Side-chain replacements in a nanobody against stage III sporulation protein D

The target is stage III sporulation protein D from Bacillota, represented by this sequence: MKEQPNKRAVMLGQYIIEHKATVRAAAGKFGISKSTVHKDVSERLKMIAPQLYEQVKEILEINKQERHIRGGLATKRKYQILRNK

The binder is a nanobody (VHH) that starts as: EVQLVESGGGLVQPGGSLRLSCAASGFTSLVLRDSWVRQAPGKGLEWIGRIYILDFTDYNPSLKSLVTISRDNSKNTLYLQMNSLRAEDTATYYCARSVVRDGRTRTIWGQGTTVTVSS

The two are predicted to dock like this:
Amino acid sequence: MKEQPNKRAVMLGQYIIEHKATVRAAAGKFGISKSTVHKDVSERLKMIAPQLYEQVKEILEINKQERHIRGGLATKRKYQILRNK
Amino acid sequence: EVQLVESGGGLVQPGGSLRLSCAASGFTSLVLRDSWVRQAPGKGLEWIGRIYILDFTDYNPSLKSLVTISRDNSKNTLYLQMNSLRAEDTATYYCARSVVRDGRTRTIWGQGTTVTVSS
Repeated sequence: MKEQPNKRAVMLGQYIIEHKATVRAAAGKFGISKSTVHKDVSERLKMIAPQLYEQVKEILEINKQERHIRGGLATKRKYQILRNK
Repeated sequence: EVQLVESGGGLVQPGGSLRLSCAASGFTSLVLRDSWVRQAPGKGLEWIGRIYILDFTDYNPSLKSLVTISRDNSKNTLYLQMNSLRAEDTATYYCARSVVRDGRTRTIWGQGTTVTVSS
């Protein structure tokens, strides 16, 4: 059904924003593959809910930046970076 | 400032129906979902249901057959239709709106409207 994949994409987007989740974390939560999450929040979400897509994209970019920062500081900075922007 | 104001509460007889409204005002950048929650006297909060972007809905399974959530975006108003009301539906009913602002999520709550179901 068209609405089931669209609903899943919206719920994934909402989950990622609210929990600052990685694609891997969202995949685990929803019981689906990482590639399915990626298609939903990039391709599908961009078509059906562009404003939600842009917010999800920003969260995922911040998550990528934090993979390059050392442990404990990375945890503090990801929260502070979101607050300061 | 975003504000939510519920209305439509009051006294209703058992078996009756009632539609509650939640008028939203103020500027937001992205609304994630709107929710209805109730609190019976002396009890905890009970989630009723929510409506997401693109008007997808989820309901508390125990209430699903009795309630319908809808939204009129042209009036920035959320509705809760309740049918077949019973005494146990006596509660204060709240709406809540979850928004994204500056990359952060926030939930705004209304002050509540009281529904009394009594003979």

Each chain is numbered sequentially, without an antibody numbering scheme. All structures and outcomes here are computed predictions, and none has been measured.

The site is largely helical. Its nonpolar part meets binder Leu30 at target Gln51, Leu52 and Gln55, binder Ile53 at target Leu52, and binder Leu54 at target Ile48. Binder Phe56 rests against target Asn6, Lys7 and Val10, and binder Tyr52 against target Met11 and Gln14. Target Lys7 also forms a salt bridge with binder Asp58 and a backbone hydrogen bond with binder Thr57. Binder Arg33 hydrogen-bonds to target Gln14 and pairs with target Glu18, which binder Leu32 and Thr105 also touch. Each trial is compared with the template, the best design up to that point.

Trial 1 makes the replacements L54W/F56D/D58F in CDR2 and is predicted to be damaging. The nanobody no longer has a reliable placement. Aspartate puts a charge where a ring covered target Val10, phenylalanine cannot form a salt bridge with target Lys7, and tryptophan needs more room beside target Ile48. Any of these could be responsible.

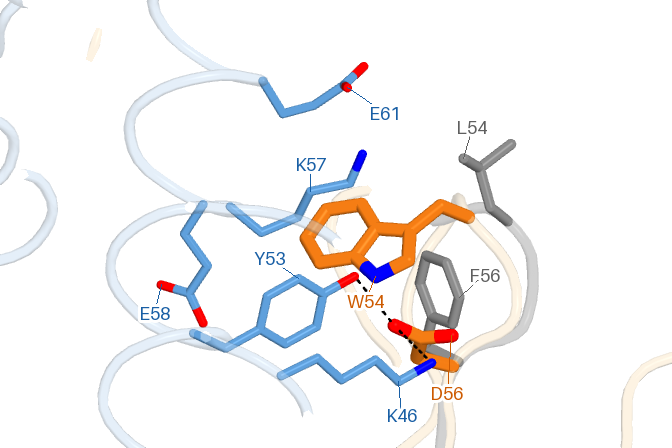
F56D and L54W near target Lys46, Tyr53 and Lys57, with the old binder overlaid on the new pose, old side chains gray, new ones orange and target residues blue. Dashes in these pictures mark polar contacts in a single prediction; a bond that most other predictions lack is treated as absent in the text.

Trial 2, I53L/L54V/G103L, is also predicted to be damaging. Binder Leu103 gains a backbone hydrogen bond to target Lys20 and packing against target Glu58 and Ile59. However, the new residues at 53 and 54 only graze target Leu52 and Ile48, and binder Phe56 leaves target Val10. Looser CDR2 packing may outweigh what CDR3 gains.

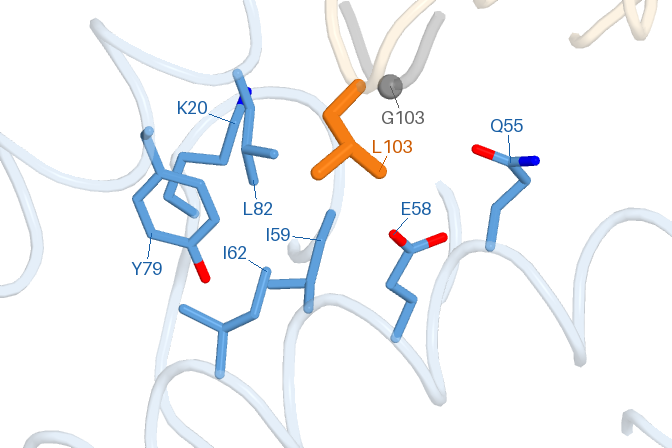
G103L among target Lys20, Gln55, Glu58 and Ile59.

For trial 3, R33Y/F56E/D58S, the predicted effect is severely damaging, and no dependable pose emerges. The binder gives up the charged partners of target Glu18 and Lys7 along with the ring over target Val10, so the individual costs cannot be separated.

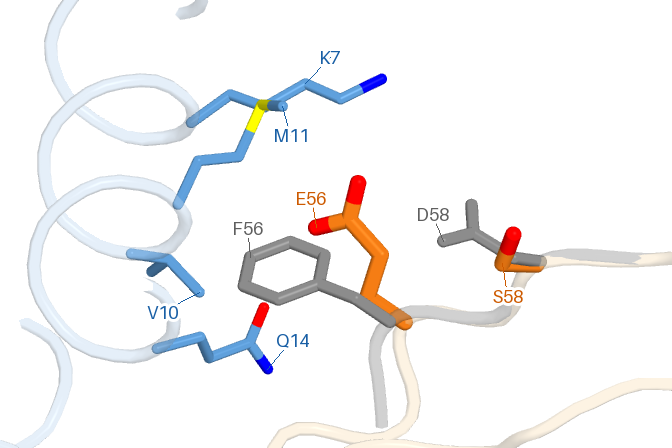
F56E and D58S near target Lys7, Val10, Met11 and Gln14, with the old binder overlaid on the new pose.

Trial 4 combines I53N/F56T/D102S and is predicted to be highly damaging, leaving the binding mode uncertain. Binder Asp102 has no lasting contact in the template, so suspicion falls on positions 53 and 56, where small polar groups replace hydrophobic side chains that lay against target Leu52 and Val10.

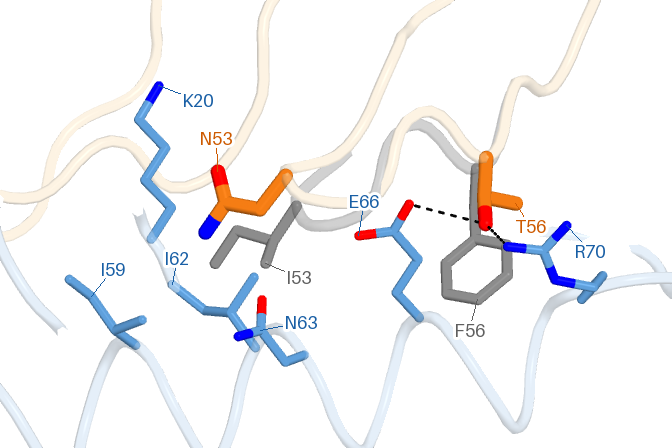
F56T and I53N near target Lys20, Ile59 and Ile62, with the old binder overlaid on the new pose.

The pair I53L/D58I in trial 5 is predicted to be severely damaging, again without a trustworthy pose. Leucine changes only the branching at binder position 53, whereas isoleucine at 58 removes the charge that pairs with target Lys7. The lost salt bridge is the likelier cause, though it is not tested alone.

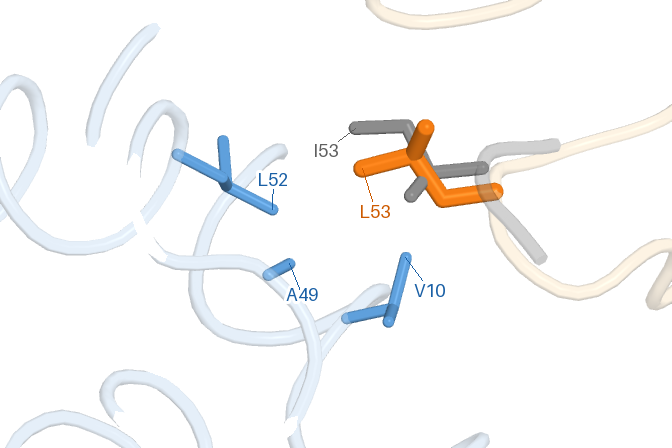
I53L beside target Val10, Ala49 and Leu52.

In trial 6, F56Y/V100L is predicted to be tolerated. Tyrosine keeps an aromatic ring against target Asn6, Lys7 and Val10, and binder Leu100 reaches target Ile17 in addition to Gln55. Elsewhere, gains and losses are mixed: binder Ile53 picks up target Val10, while binder Arg33 loses its hydrogen bond to target Gln14. With no net benefit, the template stays.

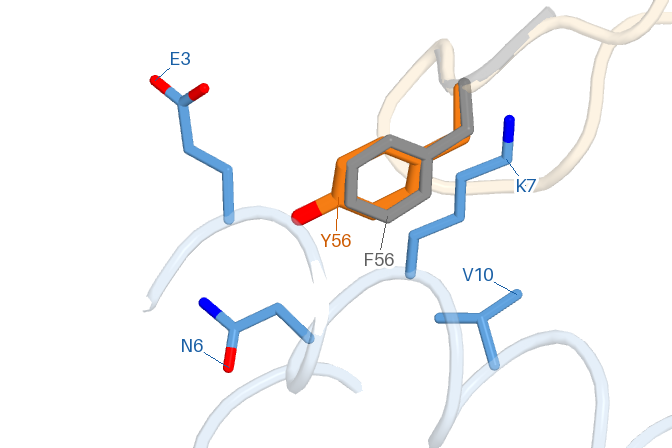
F56Y beside target Glu3, Asn6, Lys7 and Val10.

Trial 7 makes the single replacement T57V, which is predicted to be neutral. Valine has threonine's shape without its hydroxyl. The backbone hydrogen bond to target Lys7 gives way to a glancing contact, and binder Phe56 loses target Val10. That hydrogen bond appears dispensable, but the replacement adds nothing and is not kept.

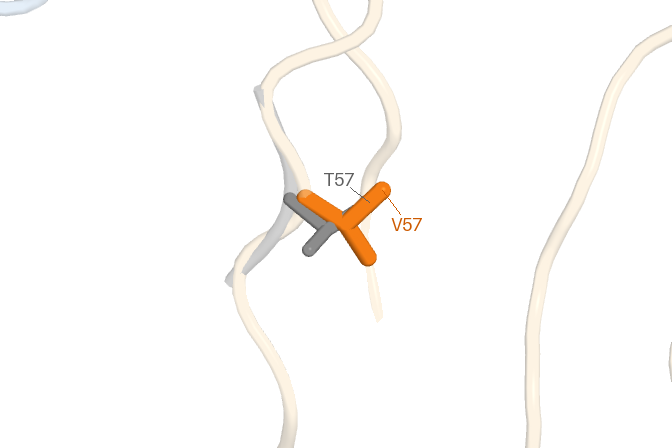
T57V, with no target residue near enough to be drawn.

Y52D/I53L, in trial 8, is predicted to be tolerated. The pose shifts, with binder Asp52 touching target Val10 where tyrosine lay on Met11 and Gln14, and binder Leu53 still meeting target Leu52. Binder Leu32 takes over from Arg33 in contacting target Gln14. This rearrangement may compensate for the missing ring. The template is unchanged.

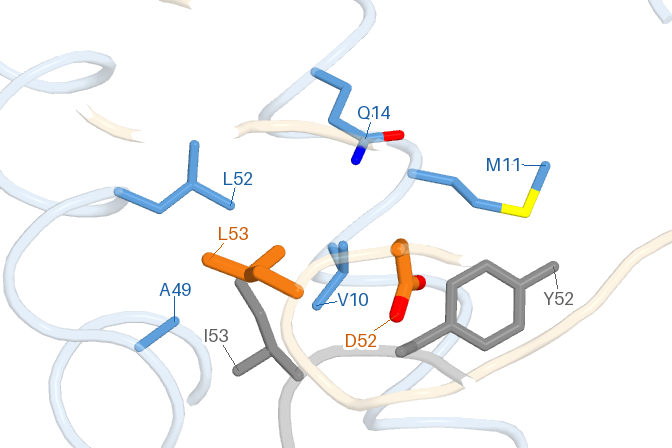
I53L and Y52D with target Val10, Met11, Gln14 and Leu52.

Trial 9 tests F56L alone, and it is predicted to be severely damaging. Although leucine is hydrophobic, the complex has no well-defined pose. Together with the tolerated tyrosine in trial 6, this suggests that the surface formed by target Asn6, Lys7 and Val10 needs a broad, flat ring.

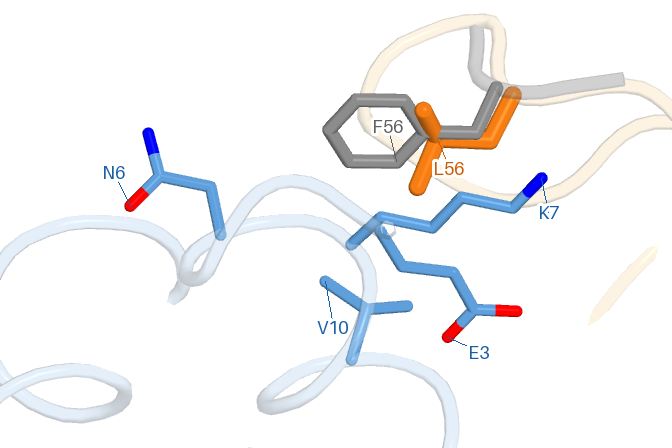
F56L with target Glu3, Asn6, Lys7 and Val10.

Trial 10 introduces S98R in CDR3 and is predicted to be advantageous. Serine makes no consistent contact with the target, whereas the long, positively charged arginine forms a salt bridge with target Glu18, already a partner of binder Arg33. The gain belongs to this one replacement, probably through the added charge pairing, and the variant becomes the template.

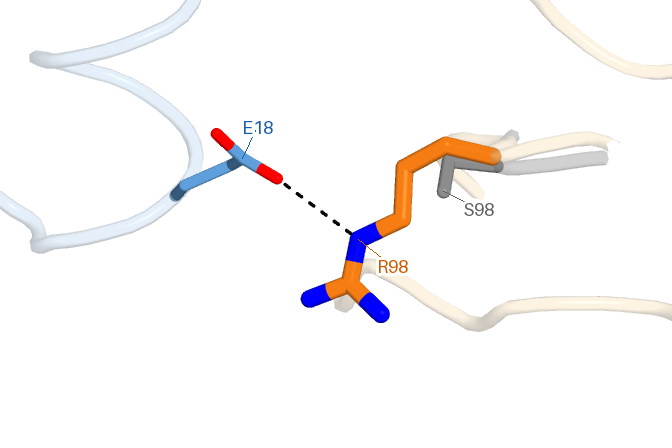
S98R beside target Glu18.

In trial 11, L54I/R106Y is predicted to be advantageous. Binder residue 54 moves from target Ile48 to Asn6 and Val10. Binder Tyr52 adds target Lys7 and Val10, binder Ile53 trades target Leu52 for Val10, and binder Arg33 releases target Gln14. Position 106 has no stable contact before or after. Closer packing around target Val10 may help, but an indirect effect of Tyr106 is also possible. Both replacements enter the template.

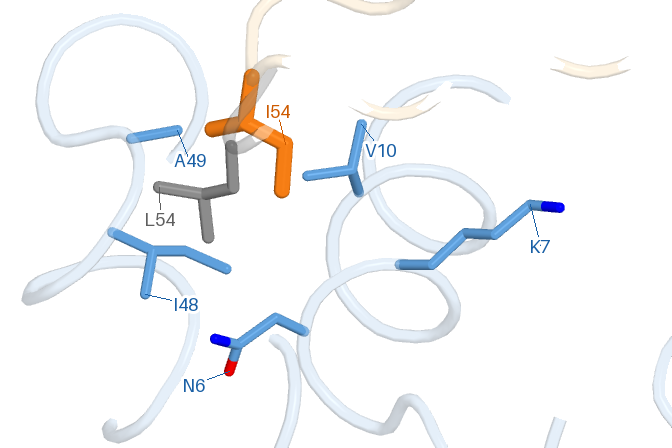
L54I among target Asn6, Lys7, Val10 and Ile48.

Trial 12 brings L30P/G103A/T105V, a set predicted to be strongly damaging. Binder Ala103 retains the backbone hydrogen bond that glycine now makes with target Lys20, and binder Val105 stays against target Glu18. Proline at 30 keeps only target Gln51, giving up Leu52 and Gln55. Its short reach and constrained backbone make it the leading suspect, though it is not isolated.

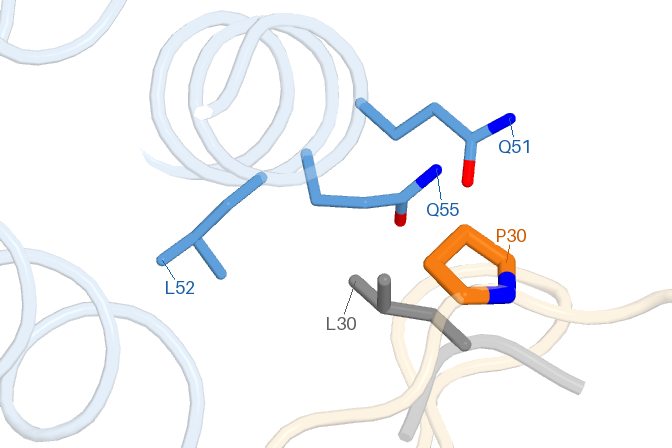
L30P beside target Gln51, Leu52 and Gln55.

R33Y, alone in trial 13, is predicted to be damaging. The tyrosine lies against target Gln14 but cannot reproduce arginine's salt bridge to target Glu18, and binder Leu32 and Tyr52 both lose touch with Gln14. A positive charge at 33 seems useful even with binder Arg98 present.

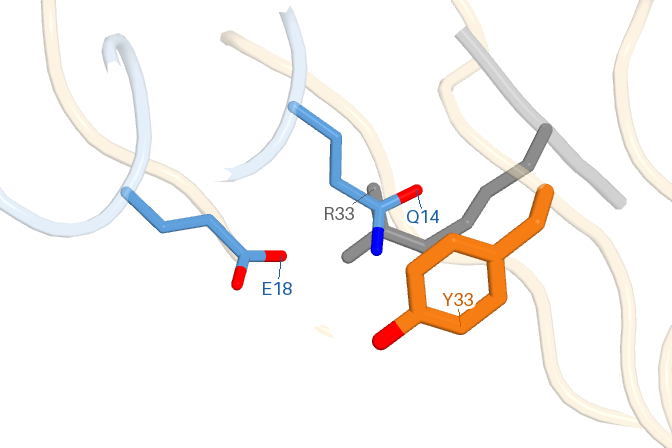
R33Y with target Gln14 and Glu18.

The predicted effect of L32N in trial 14 is severely damaging. In the template, binder Leu32 lies along target Gln14 and Glu18, and with asparagine the nanobody cannot be placed reliably. Polar side chains have nonpolar stems, and leucine probably covers these in a way that a small amide cannot.

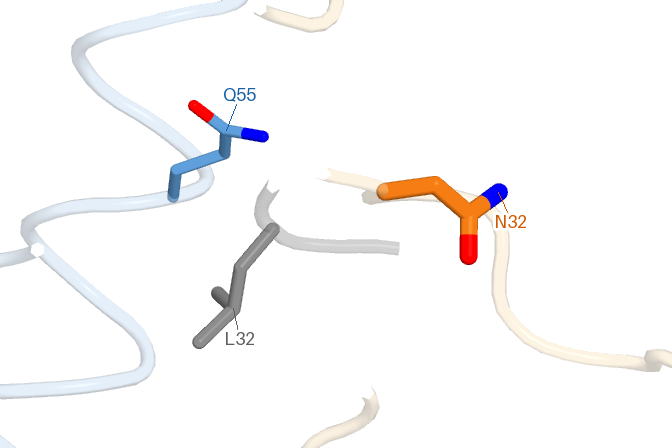
L32N near target Gln55, with the old binder overlaid on the new pose.

Trial 15, V100M, is predicted to be damaging. Methionine keeps valine's contact with target Gln55 and adds target Ile17, much as leucine did in the tolerated pair of trial 6. The contacts do not explain the decline, and touching more of the target is no guarantee of a better design.

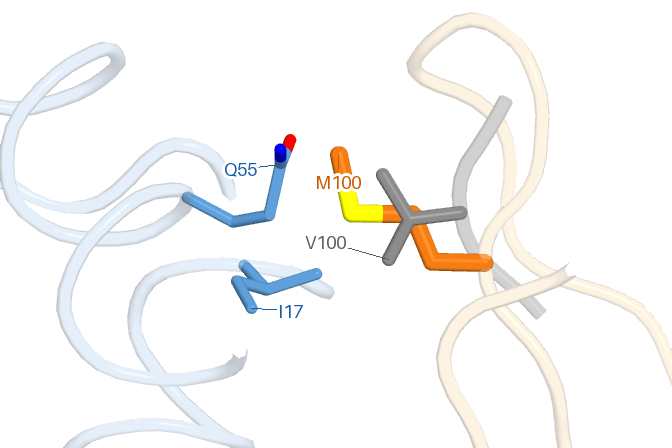
V100M with target Ile17 and Gln55.

Trial 16 applies R33N/I53A/G103V and is predicted to be highly damaging, with no settled pose. Asparagine removes a charge facing target Glu18, alanine shortens the side chain on target Val10, and valine restricts the backbone beside target Lys20. Each may contribute.

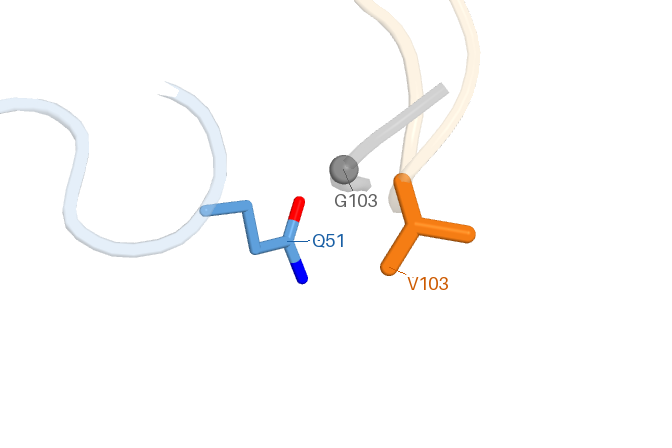
G103V near target Gln51, with the old binder overlaid on the new pose.

In trial 17, R33N/I54K is predicted to be damaging. Binder Asn33 hydrogen-bonds to target Gln14 in place of the salt bridge to Glu18, while residue 54 moves from target Asn6 and Val10 to Ile48. The lost charge pair fits trial 13, although placing lysine against a hydrophobic residue may carry its own cost.

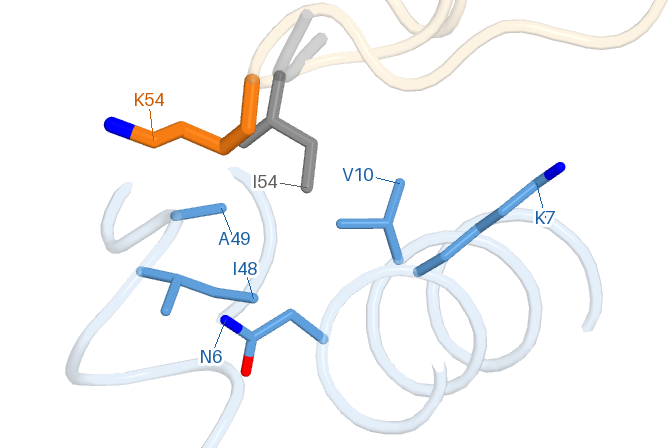
I54K among target Asn6, Val10, Ile48 and Ala49.

Trial 18 makes Y52L/I54L/Y106F, which is predicted to be advantageous. Binder Leu52 touches only target Val10, where tyrosine also reached Lys7, Met11 and Gln14. The restored Leu54 returns to target Ile48, binder Ile53 regains target Leu52, and binder Arg33 recovers its hydrogen bond to target Gln14. Residue 106 still has no persistent contact. A smaller residue at binder position 52 may let its neighbours settle better, but no single replacement can be credited. All three are kept.

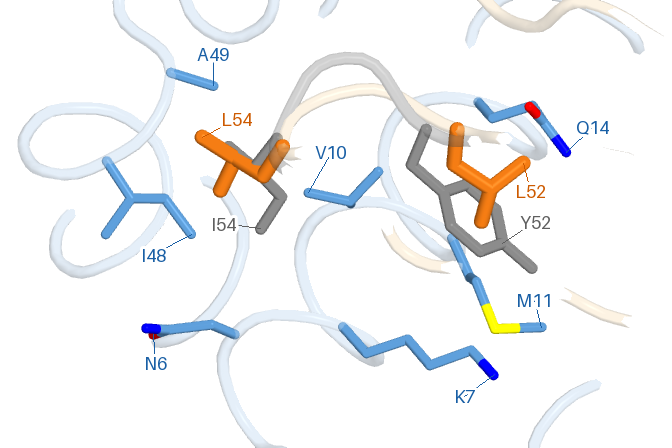
Y52L and I54L with target Val10, Met11, Gln14 and Ile48.

The design from trial 18 is the best overall and is predicted to be far better than the start, from which it differs by Y52L/S98R/R106F. Its sequence is: EVQLVESGGGLVQPGGSLRLSCAASGFTSLVLRDSWVRQAPGKGLEWIGRILILDFTDYNPSLKSLVTISRDNSKNTLYLQMNSLRAEDTATYYCARRVVRDGRTFTIWGQGTTVTVSS

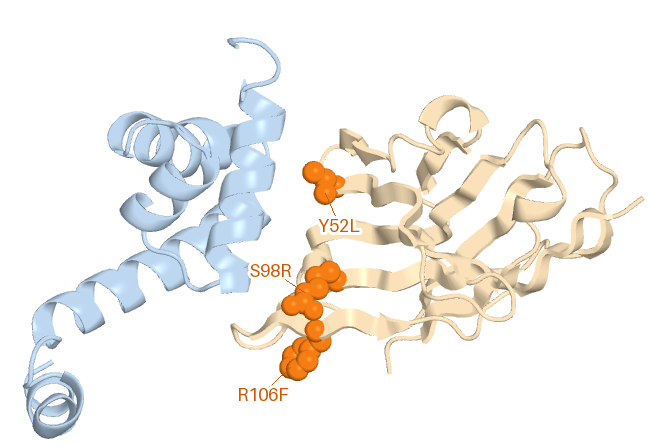
The final complex, with the target pale blue, the binder pale orange and side chains that differ from the start as orange spheres.

Against this target, the predictions favor hydrophobic packing supported by complementary charges. Single replacements give the clearest guidance: an aromatic ring at binder position 56 over target Asn6, Lys7 and Val10, leucine at 32 against target Ile17 and Glu18, and arginines at 33 and 98 paired with target Glu18. Combined replacements suggest, less firmly, aspartate at 58 for target Lys7, leucine at 30 and isoleucine at 53 around target Leu52, and leucine or isoleucine at 54. Binder positions 52 and 57 are more permissive, and the best design has leucine at 52 against target Val10.

The predictions argue against removing the ring at 56, putting a small polar residue at 32, giving up the salt bridges, or lengthening Val100 to methionine. Proline at 30 and small or polar residues at 53 are probably also best avoided.